The target is a PqqD family protein from Bacteroidota, and the sequence used here may be a single domain of it. Its binding site combines strands, a helix and loops. The strands supply a largely nonpolar surface that includes A15, F16, V24, V26 and Y33, and the helix adds L122 and L123. F19 and M119 lie in loops, and the acidic residues E17, D21 and E22 sit alongside this hydrophobic ground.

Target sequence: MNNMKNFTISNKGVAFENFIDEIVVVNLPIGYYYSLKGSARALFLHIVNGSNREILSKFIVSNFEVTMEDAVSAAEDFITKLDGHNLLVETMNVEDIIPNEMIERTPFDIPTIEIYDDMKELLSLDPIHDVDSVQGWPLKK

The binder is a nanobody, with the starting sequence: DVQLQESGGGLVQAGGSLRLSCAASGSIDSLFVIGWWRQAPGKEREFVARILLGRLTGLADSVKGRFTISIDSAENTLALQMNRLKPEDTAVYYCFALRGSQYWGQGTQVTVSS

Folding the sequences together gives this model.
Amino acid sequence: MNNMKNFTISNKGVAFENFIDEIVVVNLPIGYYYSLKGSARALFLHIVNGSNREILSKFIVSNFEVTMEDAVSAAEDFITKLDGHNLLVETMNVEDIIPNEMIERTPFDIPTIEIYDDMKELLSLDPIHDVDSVQGWPLKK
Amino acid sequence: DVQLQESGGGLVQAGGSLRLSCAASGSIDSLFVIGWWRQAPGKEREFVARILLGRLTGLADSVKGRFTISIDSAENTLALQMNRLKPEDTAVYYCFALRGSQYWGQGTQVTVSS
Repeated sequence: MNNMKNFTISNKGVAFENFIDEIVVVNLPIGYYYSLKGSARALFLHIVNGSNREILSKFIVSNFEVTMEDAVSAAEDFITKLDGHNLLVETMNVEDIIPNEMIERTPFDIPTIEIYDDMKELLSLDPIHDVDSVQGWPLKK
Repeated sequence: DVQLQESGGGLVQAGGSLRLSCAASGSIDSLFVIGWWRQAPGKEREFVARILLGRLTGLADSVKGRFTISIDSAENTLALQMNRLKPEDTAVYYCFALRGSQYWGQGTQVTVSS
């Protein structure tokens, strides 16, 4: 069980990118990658800024058509899944959810994480990992 | 679907250089992975180099220090600069992309003579 009170997304060998309709997360040390869509994508982005069980539950209720009871359950399941893959680390920085009645709540799908381990060689940690975007070849066109 | 087309292969003497290019039909910046694999005669296809999340480069140990991988966003192409080529680099080189599904190019032959 996850004992972290406050958490965010790990920065130890973990990277992610927010594409148009999904977040793709990579865990470079173990060579796994993950796809998060719909509610899972929203929950993940919220956690990037720091969260906890209470705050994540409030976030879910504020943004989705779901009861607090179901939000608490979904939050716990989602946190447990992320922690099981070492995707969370402790943080001191969390911001509480201020209710905003102008946010239109949307239908809630159960947050799921698609998990893939078939590209381990491609995902190995590599010390040459940050090619300067202005130094591509061919240079300048 | 993403379509990939390699170019730039050929015959080169050991110690020489080649630059491979891969054109993609969709935005290369929207791909989770884009990179190069190669297959030598009688061997399994092996990883060469990739760019992950549009920014994280990785190279196989056998090519580190000799090969450089890059994206040209303006031309929407992936490049592989291959320097100090060895006979062991002889293979068909495939452009590879991953976004939901895997996409492969047709391959370009690189032959390094002694």

Each chain is numbered sequentially, so the nanobody positions follow no antibody numbering scheme. All structures and binding changes described here are computed by a model that judges predicted interfaces, and none is measured.

In the starting complex, F32 of the binder's CDR1 rests on target V24 and Y33. In CDR2, L52 meets target V26 and L123, while L53 spreads over A15, F16, E17, F19 and V24. The binder's R50 and R55 form hydrogen bonds to the backbones of target L122 and F16, respectively. In CDR3, F96 and Q102 contact target M119, L98 lies against Y33, and R99 pairs with D21 and E22. Each variant is built on the best design so far, called the reference, and is compared with it.

The edit V33L, in CDR1, is predicted to weaken binding. The binder's valine only grazes target L122, and the leucine keeps no stable contact with the target. The added carbon thus buys no new hydrophobic surface, and the different branching may fit less well among neighboring binder residues. The starting design remains the reference.

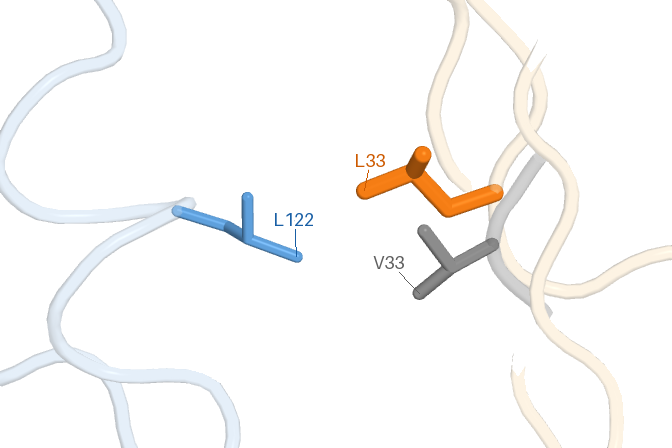
V33L near target L122, with the old side chain in gray, the new one in orange and the target's residues in blue. Throughout, dashed lines are the polar contacts of just the one model drawn; the text follows the consensus of the predictions, so the two can differ.

With R55H, in CDR2, predicted binding is sharply reduced. The binder's arginine forms a salt bridge with target E17 in addition to its hydrogen bond with the F16 backbone. The histidine variant yields no reliable binding geometry, so its contacts cannot be read. Histidine is shorter and may be unable to reach across to this strand. The edit is dropped.

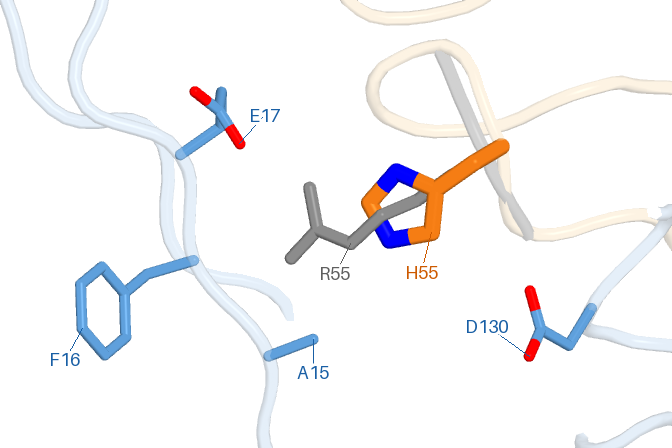
R55H laid onto the earlier design's pose, with target A15, F16, E17 and D130.

R55G, at the same position, gives a large predicted loss. Again the model cannot place the nanobody with confidence. Glycine removes the side chain that reaches toward target F16 and E17, and it also gives the loop more freedom, either of which could unsettle CDR2. The reference keeps R55.

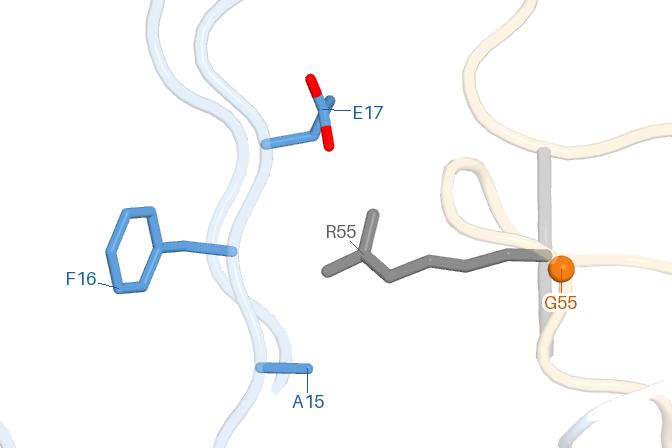
R55G laid onto the earlier design's pose, with target A15, F16 and E17.

The CDR2 edit R50T has a negative predicted effect. Arginine lies along target L122 and donates a hydrogen bond to its backbone, whereas the short threonine makes no lasting contact. The nanobody shifts and its L56 meets target W137, but this apparently fails to replace the lost hold on the helix. The variant is set aside.

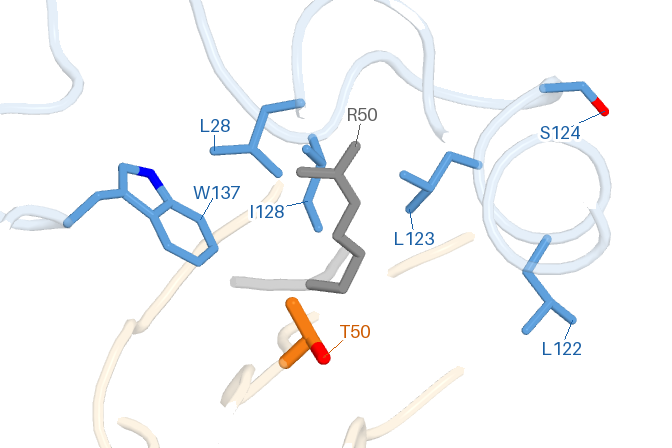
R50T with target L28, L122, L123, S124, I128 and W137.

L53I, also in CDR2, is predicted to be damaging. Isoleucine retains the contacts with target A15, F16 and E17 but gives up F19 and V24. Elsewhere, binder L52 loses target V26 and binder L98 loses target Y33. The two side chains are isomers, so shape is the likely cause: leucine branches farther from the backbone and seems better able to cover this stretch of the target. L53 stays.

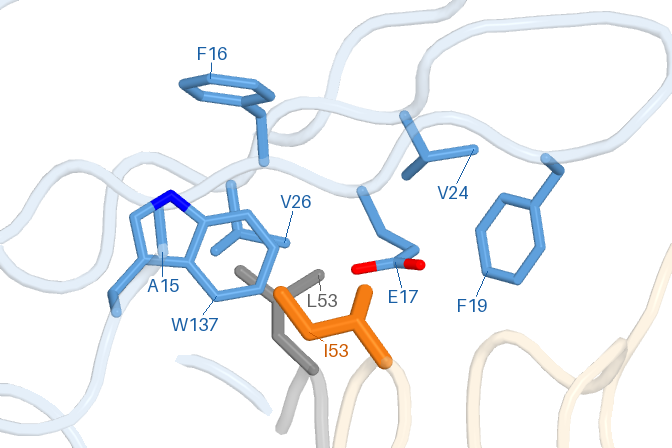
L53I with target A15, F16, E17, F19, V24, V26 and W137.

For R50Q, predicted binding falls steeply. Glutamine can donate hydrogen bonds, but it is shorter than arginine and uncharged, and no dependable pose emerges to show whether it reaches target L122. Together with the threonine result, this suggests that the starting arrangement relies on the length or charge of arginine. The reference is unchanged.

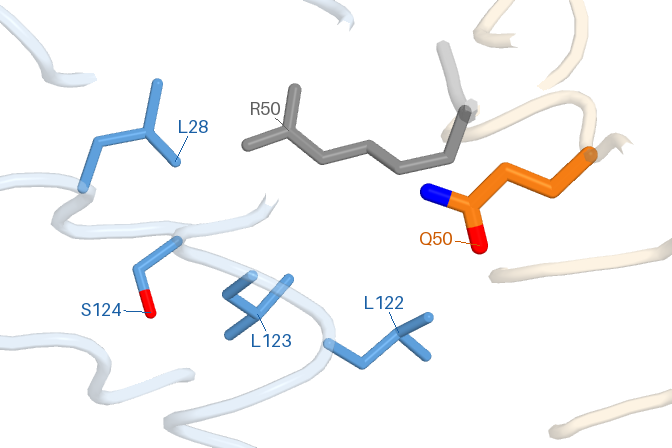
R50Q with target L28, L122, L123 and S124.

The next variant combines L59N in CDR2 with G100Y in CDR3, and it is predicted to strengthen binding. Binder position 59 has no steady contact as either leucine or asparagine. At position 100, where glycine makes none either, tyrosine forms hydrogen bonds with target E22 and S35 and rests against Y33, S35 and Y116. An aromatic ring with a hydroxyl suits such a mixed patch, covering other rings while satisfying polar groups.

The pose also moves: binder L53 gains target V26, while binder F47 and R50 let go of L122, including the backbone hydrogen bond from R50. The tyrosine is the more visible explanation for the predicted gain, but neither edit is tested alone, so the credit cannot be assigned. Both are carried forward in the new reference.

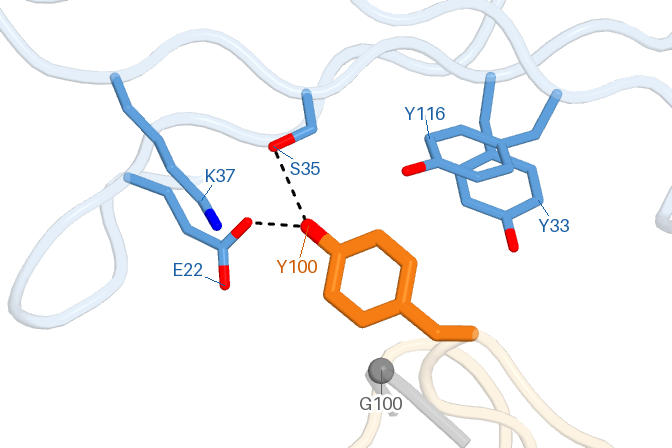
G100Y with target E22, Y33, S35, K37 and Y116.

V33L, now made on this reference, is predicted to weaken binding severely. The valine here just brushes target M119, and the leucine settles against L122 as the nanobody moves. Binder F32 gains target V26, F47 regains L122 and L52 gains L123. However, binder F32 loses target F19, F96 loses L122 and L98 loses Y33. Leucine fares worse on both backgrounds, which suggests that the smaller valine lets the surrounding residues seat better. V33 is retained.

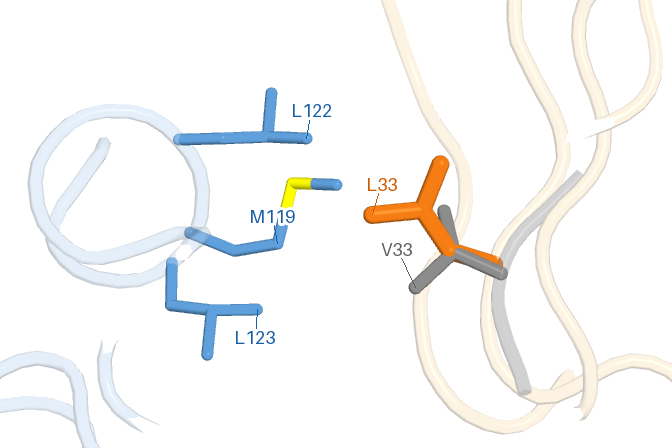
V33L with target M119, L122 and L123.

With R55Y, predicted binding is improved. Tyrosine preserves the hydrogen bond to the backbone of target F16, gives up the salt bridge with E17, and adds contact with P138. Aromatic rings often stack well on proline, and that contact may outweigh an ion pair. Positive charge is therefore not required here. Allowing for the different reference, what arginine and tyrosine share, and histidine and glycine lack, appears to be long reach combined with hydrogen bonding. This variant becomes the reference.

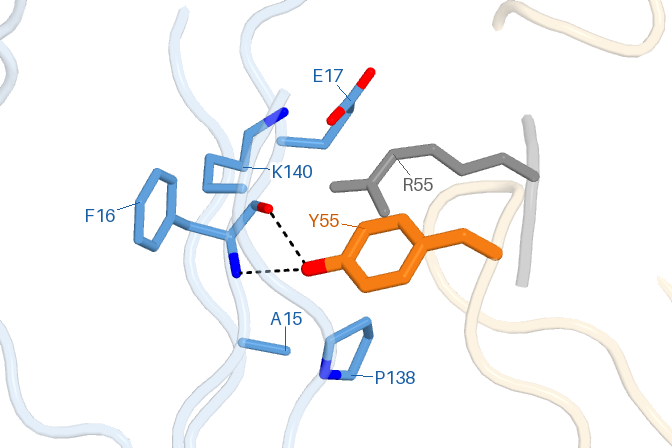
R55Y with target A15, F16, E17, P138 and K140.

The neighboring CDR2 edit L56V is predicted to be tolerated, with little change either way. Leucine has only a glancing contact with target A15, and valine lies against W137 in a shifted pose. Either aliphatic side chain seems adequate at this position, and the new contact brings no clear predicted advantage. The reference keeps L56.

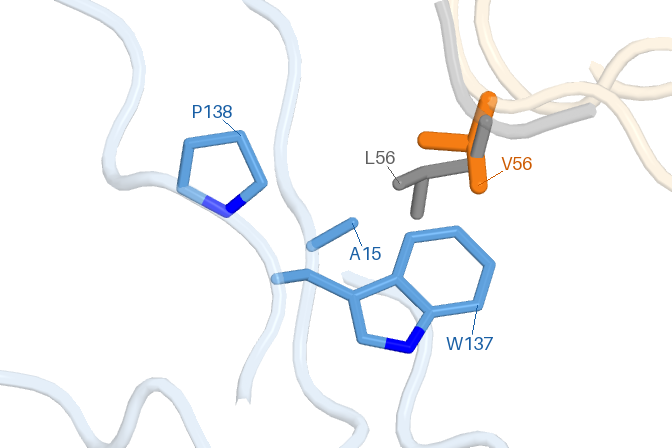
L56V with target A15, W137 and P138.

L31F, in CDR1, produces a large predicted loss. Both side chains make only marginal contact with target F19, so the direct contacts do not explain the result. The pose changes, however: binder F32 leaves target F19 and picks up V26 and L123, L52 trades L28 for L123, and F96 loses L122. The bulkier ring may reshape CDR1 and displace its neighbor. The edit is not kept.

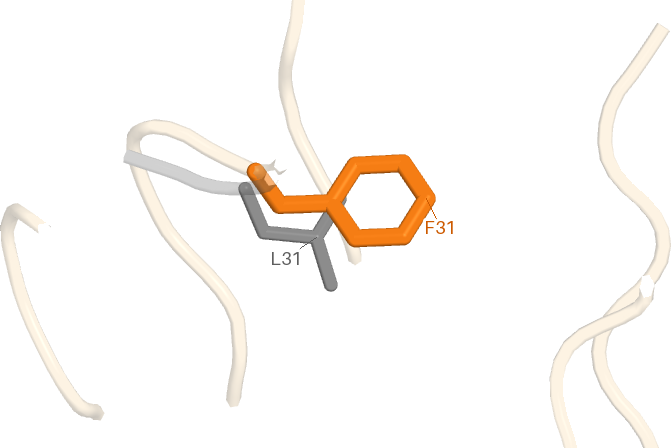
L31F, with no target residue close enough to be drawn.

Predicted binding is essentially unchanged by F96T, in CDR3. Phenylalanine rests on target L122, while threonine has no consistent contact with the target. Since a whole ring can go at little predicted cost, this contact probably contributes little in the current pose. With no improvement to carry forward, F96 remains.

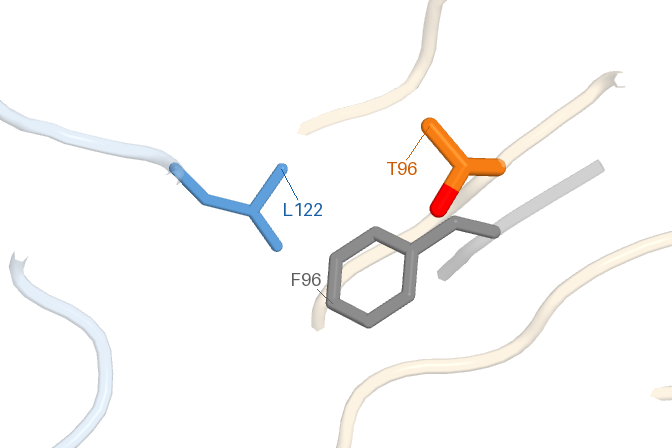
F96T beside target L122.

L56G is predicted to be highly damaging. The binder's leucine scarcely contacts target A15, yet the glycine variant has no trustworthy pose, a result that so slight a contact does not account for. Because valine is tolerated, a plausible reading is that this position needs a side chain to steady CDR2, and that glycine leaves the loop too flexible. The reference stands.

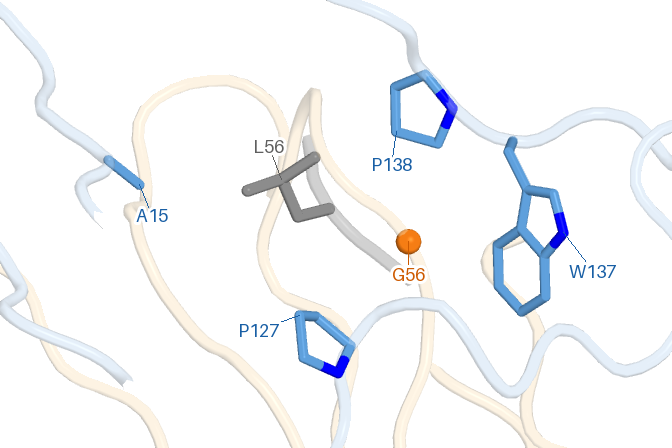
L56G with target A15, P127, W137 and P138.

The CDR3 edit L98F brings a predicted gain. In the reference, leucine contacts target M119. Phenylalanine keeps that contact and extends to Y33, D118 and L122, linking the strand surface to the helix. The pose adjusts and binder L52 loses target L28, but the broad ring appears to more than compensate by filling a largely hydrophobic space. The variant becomes the new reference.

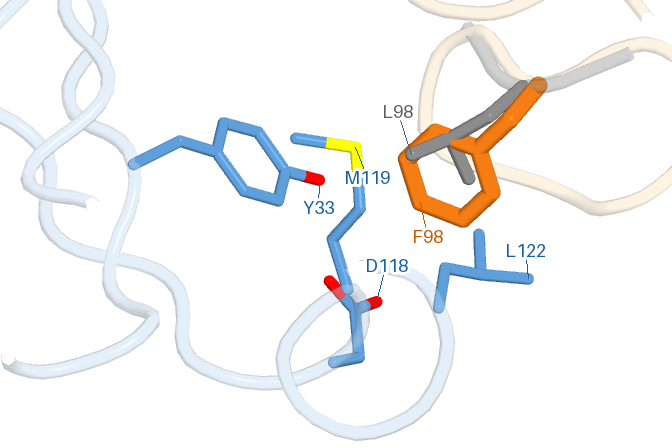
L98F with target Y33, D118, M119 and L122.

F32R, in CDR1, has a strongly negative predicted effect. Phenylalanine sits among target F19, V24 and Y33. Arginine keeps V24 and forms a salt bridge with E22, but loses both aromatic partners. In the shifted pose, binder Y100 gains a hydrogen bond to target D21 and F47 moves from D126 to L122, while binder W37 and F96 lose L122. The new polar contacts seem a poor exchange for a ring nested in a hydrophobic cluster, and F32 is kept.

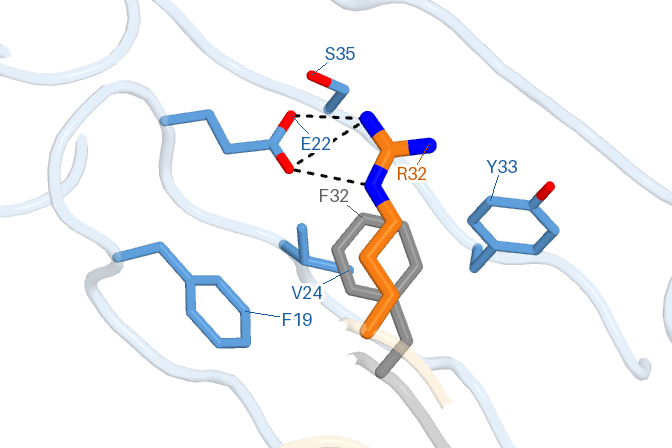
F32R with target F19, E22, V24, Y33 and S35.

The best design overall carries R55Y, L59N, L98F and G100Y. Its predicted binding is far better than that of the starting nanobody, and its interface is modelled with confidence.

Final sequence: DVQLQESGGGLVQAGGSLRLSCAASGSIDSLFVIGWWRQAPGKEREFVARILLGYLTGNADSVKGRFTISIDSAENTLALQMNRLKPEDTAVYYCFAFRYSQYWGQGTQVTVSS

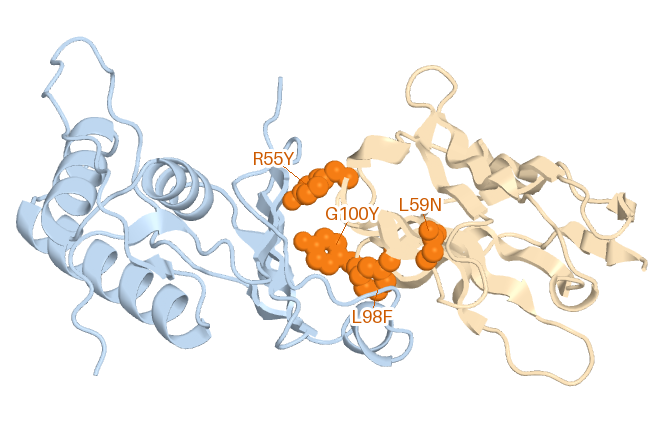
The whole final complex, with the target in pale blue, the binder in pale orange and the side chains that differ from the start as orange spheres.

For this target, the predictions favor a hydrophobic center bordered by side chains that can both cover surface and form hydrogen bonds. The center calls for phenylalanine at binder position 32, against target F19, V24 and Y33, and at position 98, between Y33 and the region of M119 and L122. Leucine at binder position 53 covers the surface from A15 to V26, supported by L52. At the borders, tyrosine at position 55 joins the target's F16 backbone to P138 and K140. Tyrosine at position 100 engages E22, Y33, S35 and Y116, although its predicted benefit is known only together with L59N. Binder R99 supplies a salt bridge to E22, and R50 is preferred to threonine or glutamine, at least in the starting pose.

The predictions leave some freedom for threonine at binder position 96 and valine at 56. They argue against added bulk at 31 and 33, isoleucine at 53, histidine at 55 and glycine at 55 or 56. They also disfavor trading the ring at 32 for a positive charge, even with the target's acidic residues within reach.